# Substitutions in a minibinder modelled against a flavodoxin family protein

The starting design was a 79-residue minibinder that lay against a flavodoxin family protein from Pseudomonadota through a short strand and a helix.

Target sequence: MNTLVLTAHPNLASSSVNRMWFNALSTVEGVTTRDLMAVGGPEMQFDPAVEQALLREADRIVLQFPFYWYSTPPVLKAWLDQVLLVGFAYGPGGTQLHGKELMLVVSTGGPAESYQSDGINSFSMLEFLAPFQQTALMVGMTYLPPFVLHSAMSRDRTRLNSQ

Starting design: MSDLMDIDEDELMPEVDISKFEGVDDELLKDLIKELMVYFILFFDPKNPKKNLKAIRKLHKEKVKEYKELNKEEEEEEE

Here is the predicted structure of the unmutated complex.
């Protein structure tokens, strides 16, 4: 099984958790890691032919990102908009993602209990990530359960700063 | 999208909360997070979601036990 990990962070070198995950996965056989901010640069420009070739070779696609303002960093949105095009991902002839798996790996700054109806964030992580589940459905991918790491932005040395 | 709310949360989404590991050595915590994440990404099998969740819970329990033993040894060495 070939796994493509797309890491979306505006400055991966400064990220404690996302950098750790990127580095760990880069050493694993059958895993291709891709730092989207490095590839797209400040203009967040992607060559759809290059990105689509990577997607064709993958069986599992992982989107790895910090949860910023109840959403993704802008580089991931730019990648989705530029790469998941008609004739590739959807529409006539757009079956290239059919049967592939989509998994989200997400870090949040707040604790798990804040992501519920009576928590400060009002909604569960599943509810906040529903647009990705719908994207998977639209393009014919199997949506896998997300992996969510909570409290990742703590300044406590014993929890996060040692990364 | 509302269909997500009808599925067993334990089978849907493993969530790890760093704040629940208070007092854990930084290197052990970093290693635990890395192993859980890498395990989930590589070994999740959508045909056996219940087995996957059991394996993740087992790995979590093993790392917590390892953490407790390391903290016990560190305490003894300081004294």
């Amino acid at each position: 099984m070939n796994t493509l990990v797309l890491t979306a962070h505006p400055n991966l070198a400064s990220s404690s958790v996302n950098r750790m995950w990127f580095n760990a996965l880069s050493t694993v056989e059958g895993v291709t890691t891709r730092d989207l901010m490095a590839v797209g640069g400040p203009e967040m420009q992607f060559d759809p032919a290059v990105e689509q070739a990577l997607l064709r070779e993958a069986d599992r696609i992982v989107l790895q990102f910090p949860f910023y303002w109840y959403s993704t960093p802008p580089v991931l949105k730019a990648w989705l908009d530029q790469v998941l095009l008609v004739g590739f991902a959807y529409g006539p002839g757009g079956t290239q993602l059919h049967g592939k798996e989509l998994m989200l790996v997400v870090s949040t700054g707040g604790p798990a209990e804040s992501y519920q109806s009576d928590g400060i964030n009002s909604f569960s992580m599943l509810e906040f990530l529903a647009p990705f589940q719908q994207t998977a459905l639209m393009v014919g991918m199997t949506y896998l359960p997300p992996f969510v790491l909570h409290s990742a932005m703590s300044r406590d040395r014993t929890r996060l700063n040692s990364q | 999208m509302s269909d997500l709310m009808d599925i067993d949360e334990d089978e849907l989404m493993p969530e790890v909360d760093i704040s629940k590991f208070e007092g854990v050595d930084d290197e052990l915590l970093k290693d635990l997070i890395k192993e859980l994440m890498v395990y989930f990404i590589l070994f999740f099998d959508p045909k056996n979601p219940k087995k996957n969740l059991k394996a993740i819970r087992k790995l979590h329990k093993e790392k917590v036990k390892e953490y407790k033993e390391l903290n016990k040894e560190e305490e003894e060495e300081e004294e």

The binder's strand, Pro14 to Asp17, paired with the target strand running from Phe147 to His150. Its first helix set Ile33, Met37, Phe40 and Ile41 against a hydrophobic target surface that included Trp21, Leu25, Met103 and Phe147, and Phe44 followed in a loop.

All structures and outcomes here were computed, and no affinity was measured. In each round, a script altered the working design, the best one so far, and the variant was compared with it.

## Round 1: Ile18 to Lys and Phe40 to Ala

Ile18 to Lys with Phe40 to Ala made no real difference to predicted complex formation, and neither was kept. Lys18 retained the backbone hydrogen bond to target His150 but lost packing on Leu149. The small Ala40 still touched target Phe147 but no longer reached Met103 or Pro145. The interface apparently tolerated these losses.

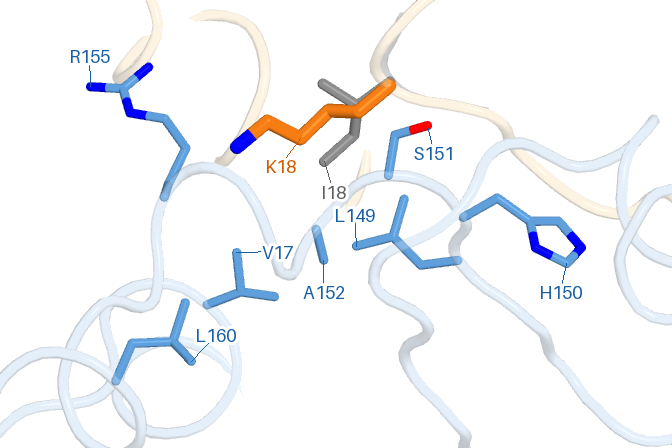
Ile18 to Lys near target Leu149, His150 and Ser151, with the old side chain gray, the new one orange and target residues blue. In every panel, a dashed line is a polar contact in that particular model; the discussion ignores those that don't recur across predictions.

## Round 2: Met1 to Leu

Met1 to Leu preserved predicted binding and was not adopted. Neither side chain at the binder's N-terminus made steady contact with the target. Binder Glu11 and Leu12 picked up packing on target Leu126 and Pro145, respectively, without evident benefit.

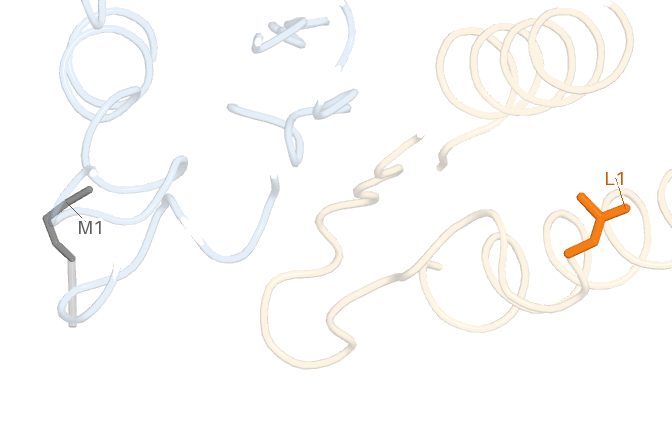
Met1 to Leu, with the old binder laid onto the new pose and no target residue close enough to draw.

## Round 3: Leu12 to Met and Ile33 to Arg

Relative to the working design, Leu12 to Met with Ile33 to Arg sharply reduced predicted binding and was discarded. The variant could not be placed reliably on the target. Leu12, in a loop, had only grazed target Pro145, whereas Ile33 had packed against Met20, Trp21 and Leu149. Forcing a charge into that hydrophobic patch was the likelier cause, although the substitutions were not tested separately.

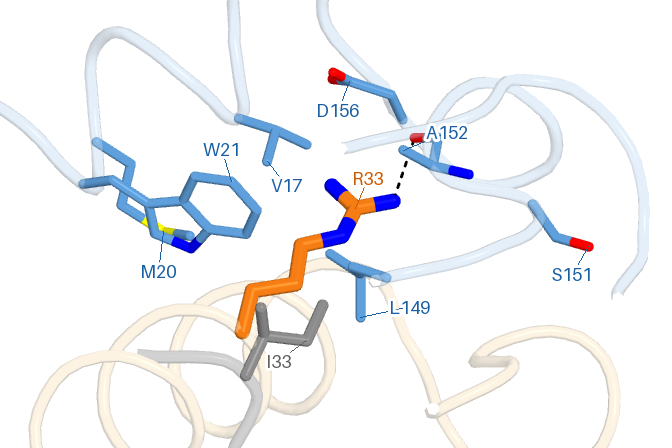
Ile33 to Arg beside target Met20, Trp21 and Leu149.

## Round 4: Asp26 to Pro

Introduced into this binder, Asp26 to Pro improved predicted binding and was carried forward. Neither residue touched the target consistently, so contacts did not explain the gain. Proline restricts the backbone and often suits the start of a helix, and it may have steadied the first helix here.

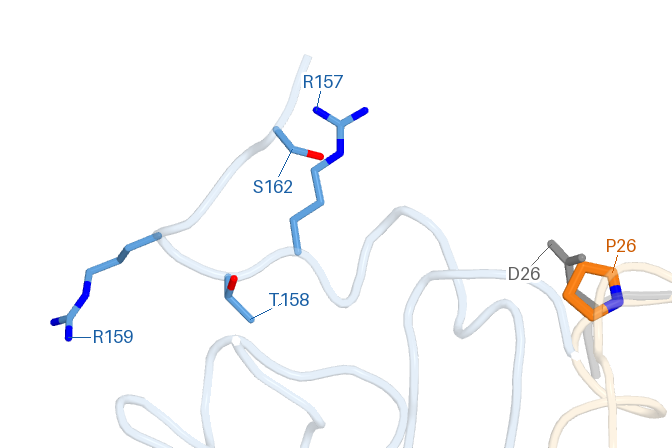
Asp26 to Pro near target Arg157, Thr158 and Arg159.

## Round 5: Val16 to Ile

Val16 to Ile proved inconsequential for modelled binding, and valine stayed. Isoleucine kept the backbone hydrogen bonds to target Val148 and His150 and the packing on Leu149, and also reached Phe147. Both residues are β-branched and well suited to strands, which may explain their equivalence.

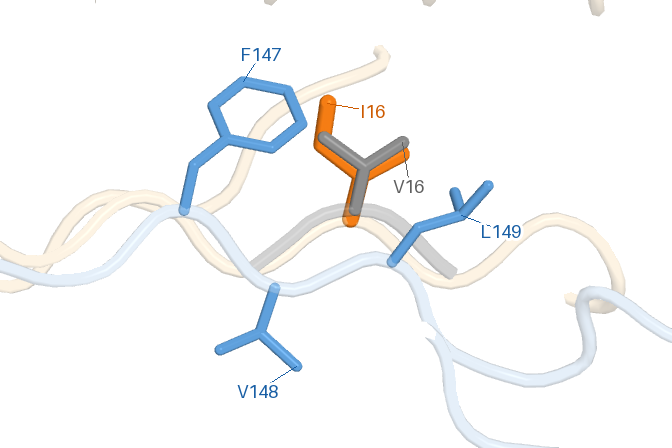
Val16 to Ile against target Phe147, Val148 and Leu149.

## Round 6: Glu15 to Gln and Phe40 to Ile

Glu15 to Gln with Phe40 to Ile brought a loss in predicted complex formation and was rejected. Gln15 kept the hydrogen bond to target His150 and added packing on Val148. Ile40 held target Met103 and Phe147 but lost Pro145, while binder Leu36 lost Phe147. Because alanine had been tolerated at position 40, removal of the ring alone was an unconvincing explanation. A β-branched residue in the helix, or the lost charge at position 15, may have mattered.

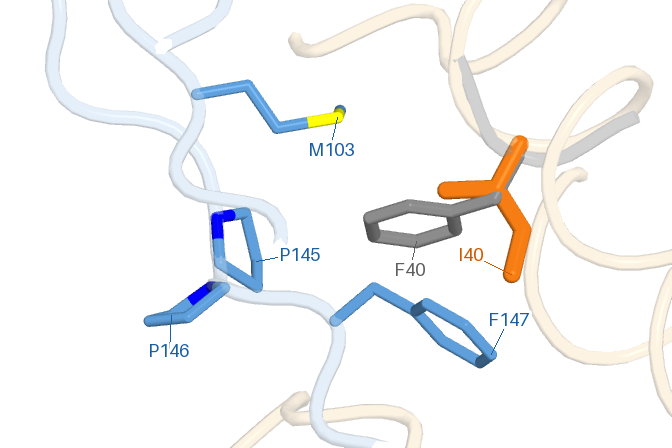
Phe40 to Ile beside target Met103, Pro145 and Phe147.

## Round 7: Phe44 to Glu

The consequence of Phe44 to Glu was weaker predicted binding, so phenylalanine was retained. Phe44 had packed on target Met103, Leu144 and Pro145 and made a backbone-mediated hydrogen bond with Arg60. Glutamate merely brushed Arg60, despite their opposite charges. This loop position appeared to need a side chain that could cover nonpolar surface.

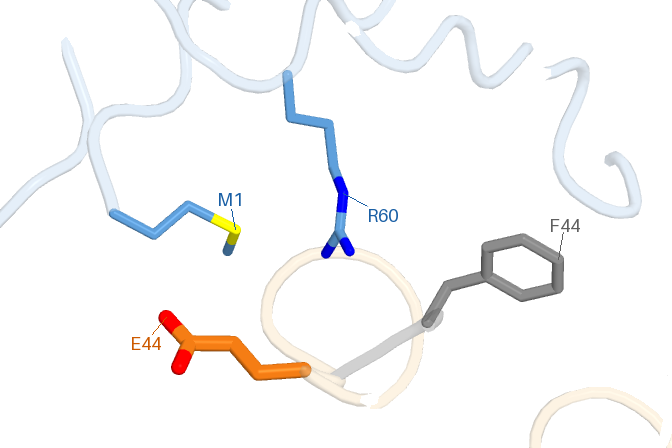
Phe44 to Glu near target Met1 and Arg60, with the old binder laid onto the new pose.

## Round 8: Pro14 to Leu and Ile41 to Val

Pro14 to Leu with Ile41 to Val improved predicted binding over the working design, and both were carried forward. Leu14 still packed on target Phe147 and added a backbone hydrogen bond to Pro146 alongside the one to Val148. Unlike proline, leucine has an amide hydrogen to donate, which plausibly extended the strand pairing. Val41 kept target Leu25 and Arg60 while exchanging Val62 and Val105 for Met103. Neither substitution could be credited alone.

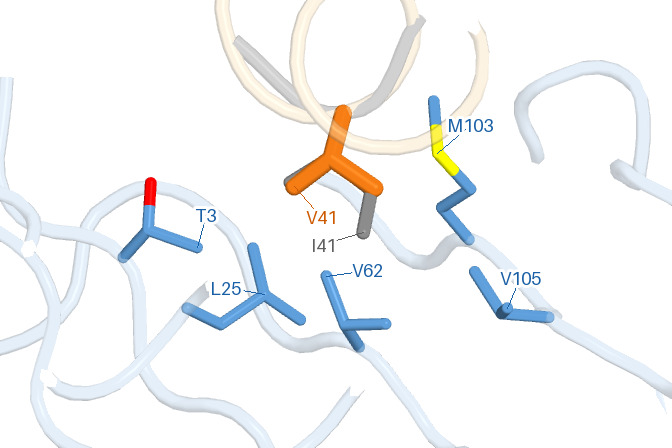
Ile41 to Val among target Leu25, Val62, Met103 and Val105.

## Round 9: Leu29 to Tyr and Leu59 to Phe

Introduced together, Leu29 to Tyr and Leu59 to Phe were neutral for predicted binding and were set aside. The positions lay in the binder's first and second helices, and neither engaged the target steadily before or after becoming aromatic.

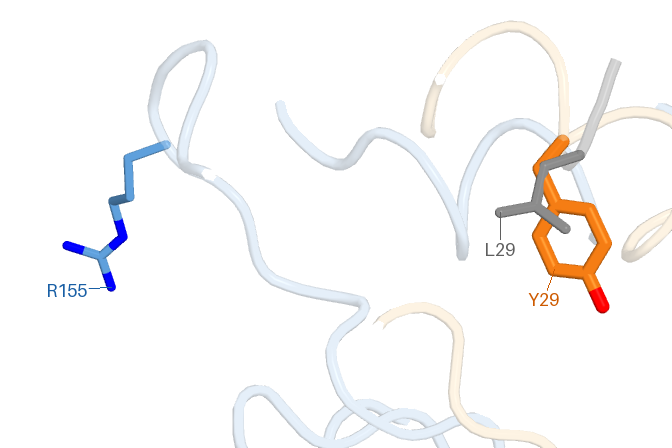
Leu29 to Tyr near target Arg155.

## Round 10: Val16 to Ile

Val16 to Ile, now next to binder Leu14, again left modelled binding essentially unchanged and was not kept. The extra methyl group once more reached target Phe147 with the strand pairing intact, suggesting that valine already supplied enough packing.

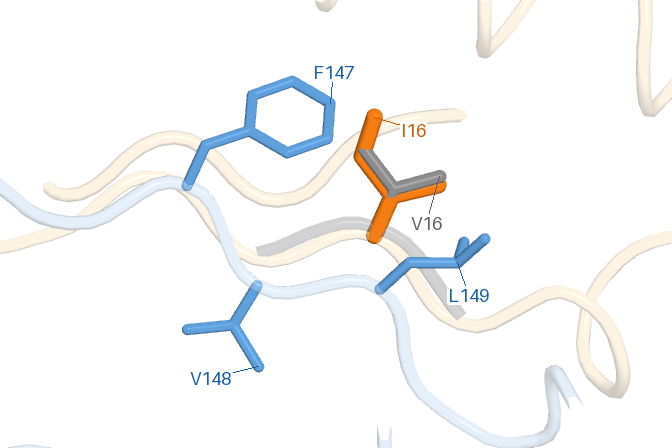
Val16 to Ile alongside target Phe147, Val148 and Leu149.

## Round 11: Leu14 to Lys

Leu14 to Lys caused a large loss in predicted complex formation and was discarded. No dependable binding arrangement emerged. Lysine could in principle make the same backbone hydrogen bonds as leucine, so the side chain was probably responsible. Proline and leucine had both offered a nonpolar surface to target Phe147, where a charged group would be costly to bury.

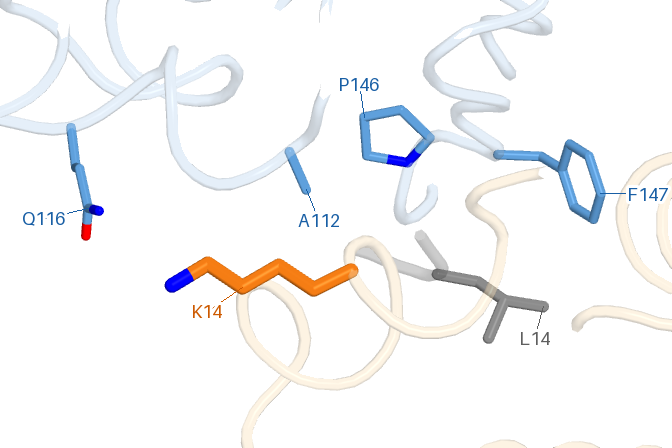
Leu14 to Lys near target Pro146 and Phe147, with the variant laid onto the earlier design's pose.

## Round 12: Glu9 to Gln and Phe44 to Tyr

Glu9 to Gln with Phe44 to Tyr preserved predicted binding, and the working design stood. Position 9, in a loop, had no lasting target contact in either form. Tyr44 maintained the interactions with target Arg60, Leu144 and Pro145 and also packed on Met103. Set against the glutamate result, this suggested that an aromatic ring suited the site, with or without a hydroxyl.

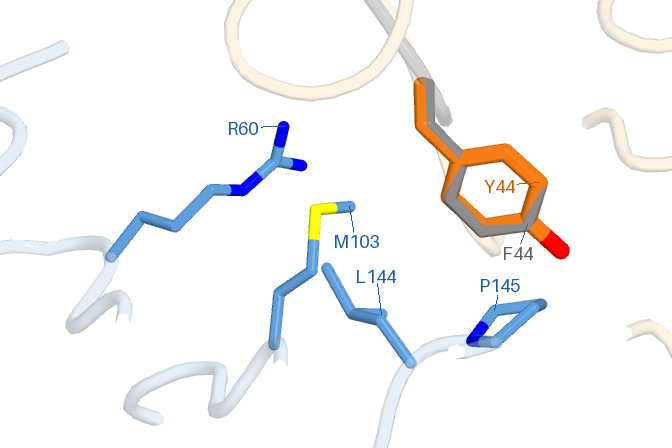
Phe44 to Tyr beside target Arg60, Met103, Leu144 and Pro145.

## Round 13: Leu29 to Tyr and Lys30 to Ile

Compared with the working design, Leu29 to Tyr with Lys30 to Ile strengthened predicted binding, and both were adopted. Tyr29 again made no steady target contact. Ile30 gave up the lysine's hydrogen bond to target Ser16 but continued to pack on Met20, which may have preferred a fully nonpolar neighbour. The neutral pairing of Tyr29 in round 9 pointed toward Ile30, although it was never tested alone.

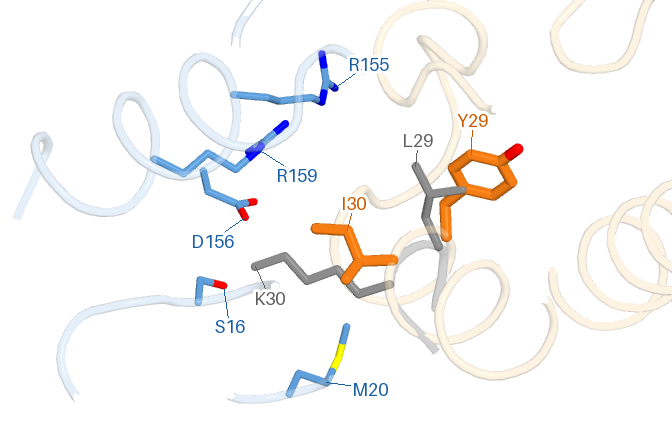
Lys30 to Ile and Leu29 to Tyr near target Ser16, Met20 and Arg155.

## Round 14: Ile18 to Leu

In this binder, Ile18 to Leu was a neutral change for predicted binding and was not retained. Leucine kept the backbone hydrogen bond to target His150 and the packing on Leu149 and Ser151, but lost Ala152 and Arg155. Those outer contacts seemed to contribute little.

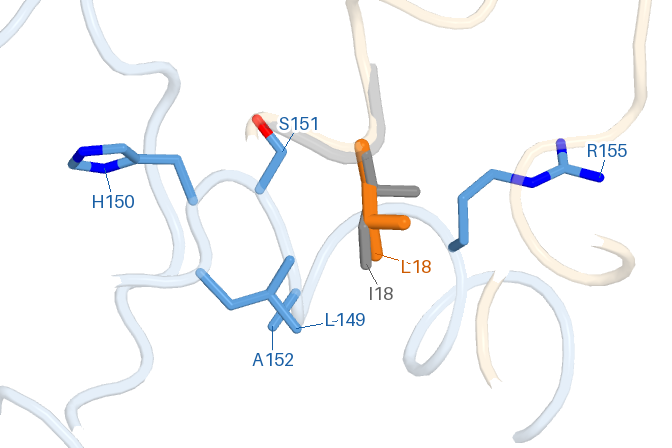
Ile18 to Leu near target Leu149, Ser151, Ala152 and Arg155.

## Round 15: Glu27 to Ile and Leu53 to Asn

Glu27 to Ile with Leu53 to Asn amounted to a loss for modelled binding, and both were dropped. Ile27 packed on target Arg159, which glutamate had only skimmed. In the second helix, polar Asn53 lost the leucine's contact with target Pro145. Binder Ile18, Lys34 and Val38 also lost contacts. Removing Leu53 may have loosened the helices' packing, but its effect was not isolated.

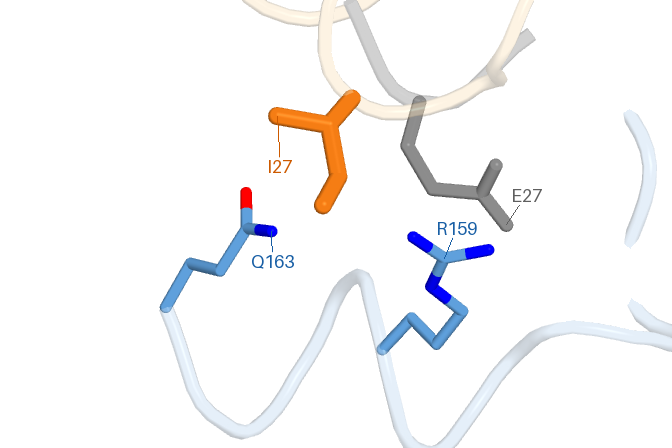
Glu27 to Ile near target Arg159 and Gln163.

## Round 16: Asp17 to Ala and Ile18 to Phe

Asp17 to Ala with Ile18 to Phe greatly diminished predicted complex formation and was rejected. Asp17 had hydrogen-bonded to target Ser151 and the backbone of Ala112. Alanine could make neither side-chain bond, although it removed a like charge near target Glu113. Phe18 touched target Ser151 and Arg157 but lost Leu149 and the backbone bond to His150, which both lysine and leucine had preserved. Either substitution could have unfastened this end of the strand.

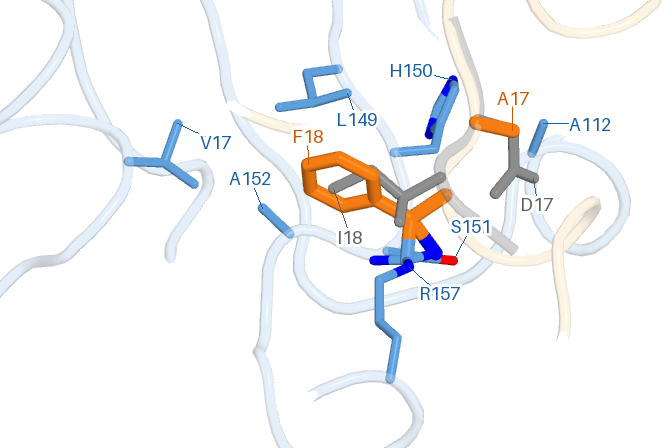
Asp17 to Ala and Ile18 to Phe near target Ala112, Leu149, His150, Ser151 and Arg157.

## Round 17: Ile56 to Phe

Ile56 to Phe resulted in stronger predicted binding and entered the working design. Neither residue at this second-helix position made steady contact with the target, and the interface offered no explanation. The larger ring may have improved packing within the binder.

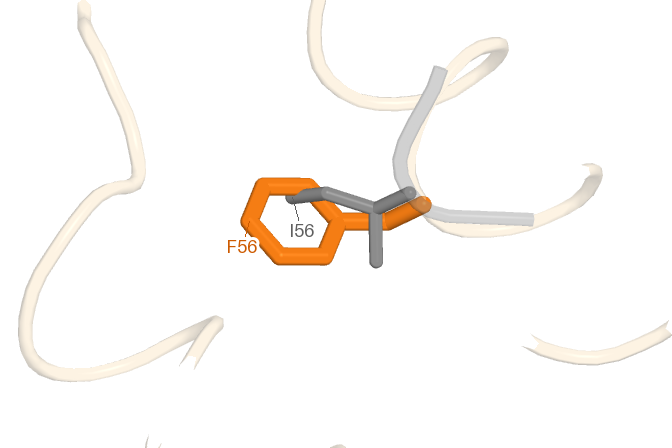
Ile56 to Phe, with no target residue near enough to be shown.

## Round 18: Glu27 to Asp

Glu27 to Asp did essentially nothing to predicted binding relative to the working design, and glutamate stayed. Glu27 had by then formed a salt bridge with target Arg155, which the shorter aspartate lost. The ion pair therefore seemed dispensable.

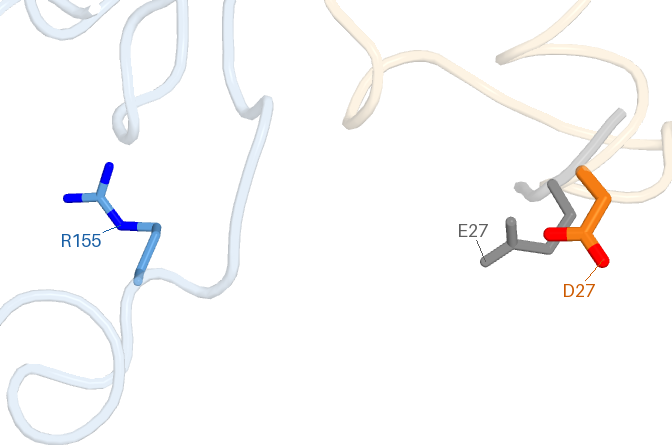
Glu27 to Asp near target Arg155.

## The final design

The best design came from round 17 and carried Pro14 to Leu, Asp26 to Pro, Leu29 to Tyr, Lys30 to Ile, Ile41 to Val and Ile56 to Phe. Its predicted binding far exceeded that of the starting design, and its interface was modelled with confidence.

Final design: MSDLMDIDEDELMLEVDISKFEGVDPELYIDLIKELMVYFVLFFDPKNPKKNLKAFRKLHKEKVKEYKELNKEEEEEEE

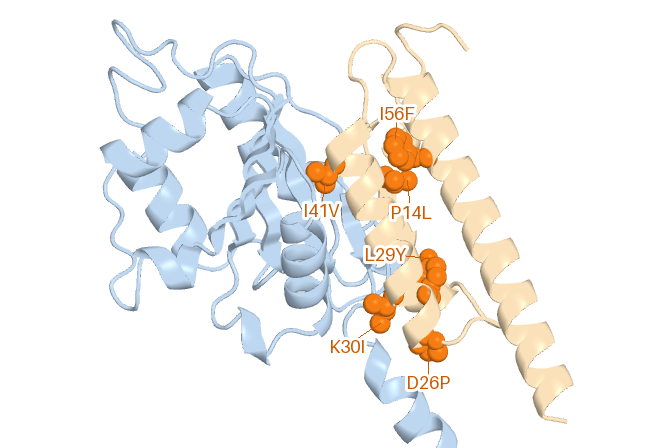
The final complex, with the target pale blue, the binder pale orange and side chains differing from the start as orange spheres.

## What the predictions favored

The predictions favored a binder strand paired with the target from Pro146 to His150. Binder position 14 suited a nonpolar residue such as leucine, and position 16 accepted valine or isoleucine. The best designs kept Asp17 bonded to target Ala112 and Ser151, followed by a residue that preserved the backbone bond to His150.

The favored helix presented hydrophobic side chains at binder positions 30, 33, 37 and 41 to target Met20, Trp21, Leu25, Met103 and Phe147. An aromatic residue at binder position 44 covered target Leu144 and Pro145, while position 40 tolerated alanine in one pairing. Pro26 and Phe56 helped without steady target contact, possibly by supporting the binder's fold.

The clearest things to avoid were charged residues on nonpolar surface, as with binder Lys14, Glu44 and probably Arg33. The pairs Ala17 with Phe18, Gln15 with Ile40, and Ile27 with Asn53 were also disfavored. Adding an isolated contact did not by itself improve predicted binding.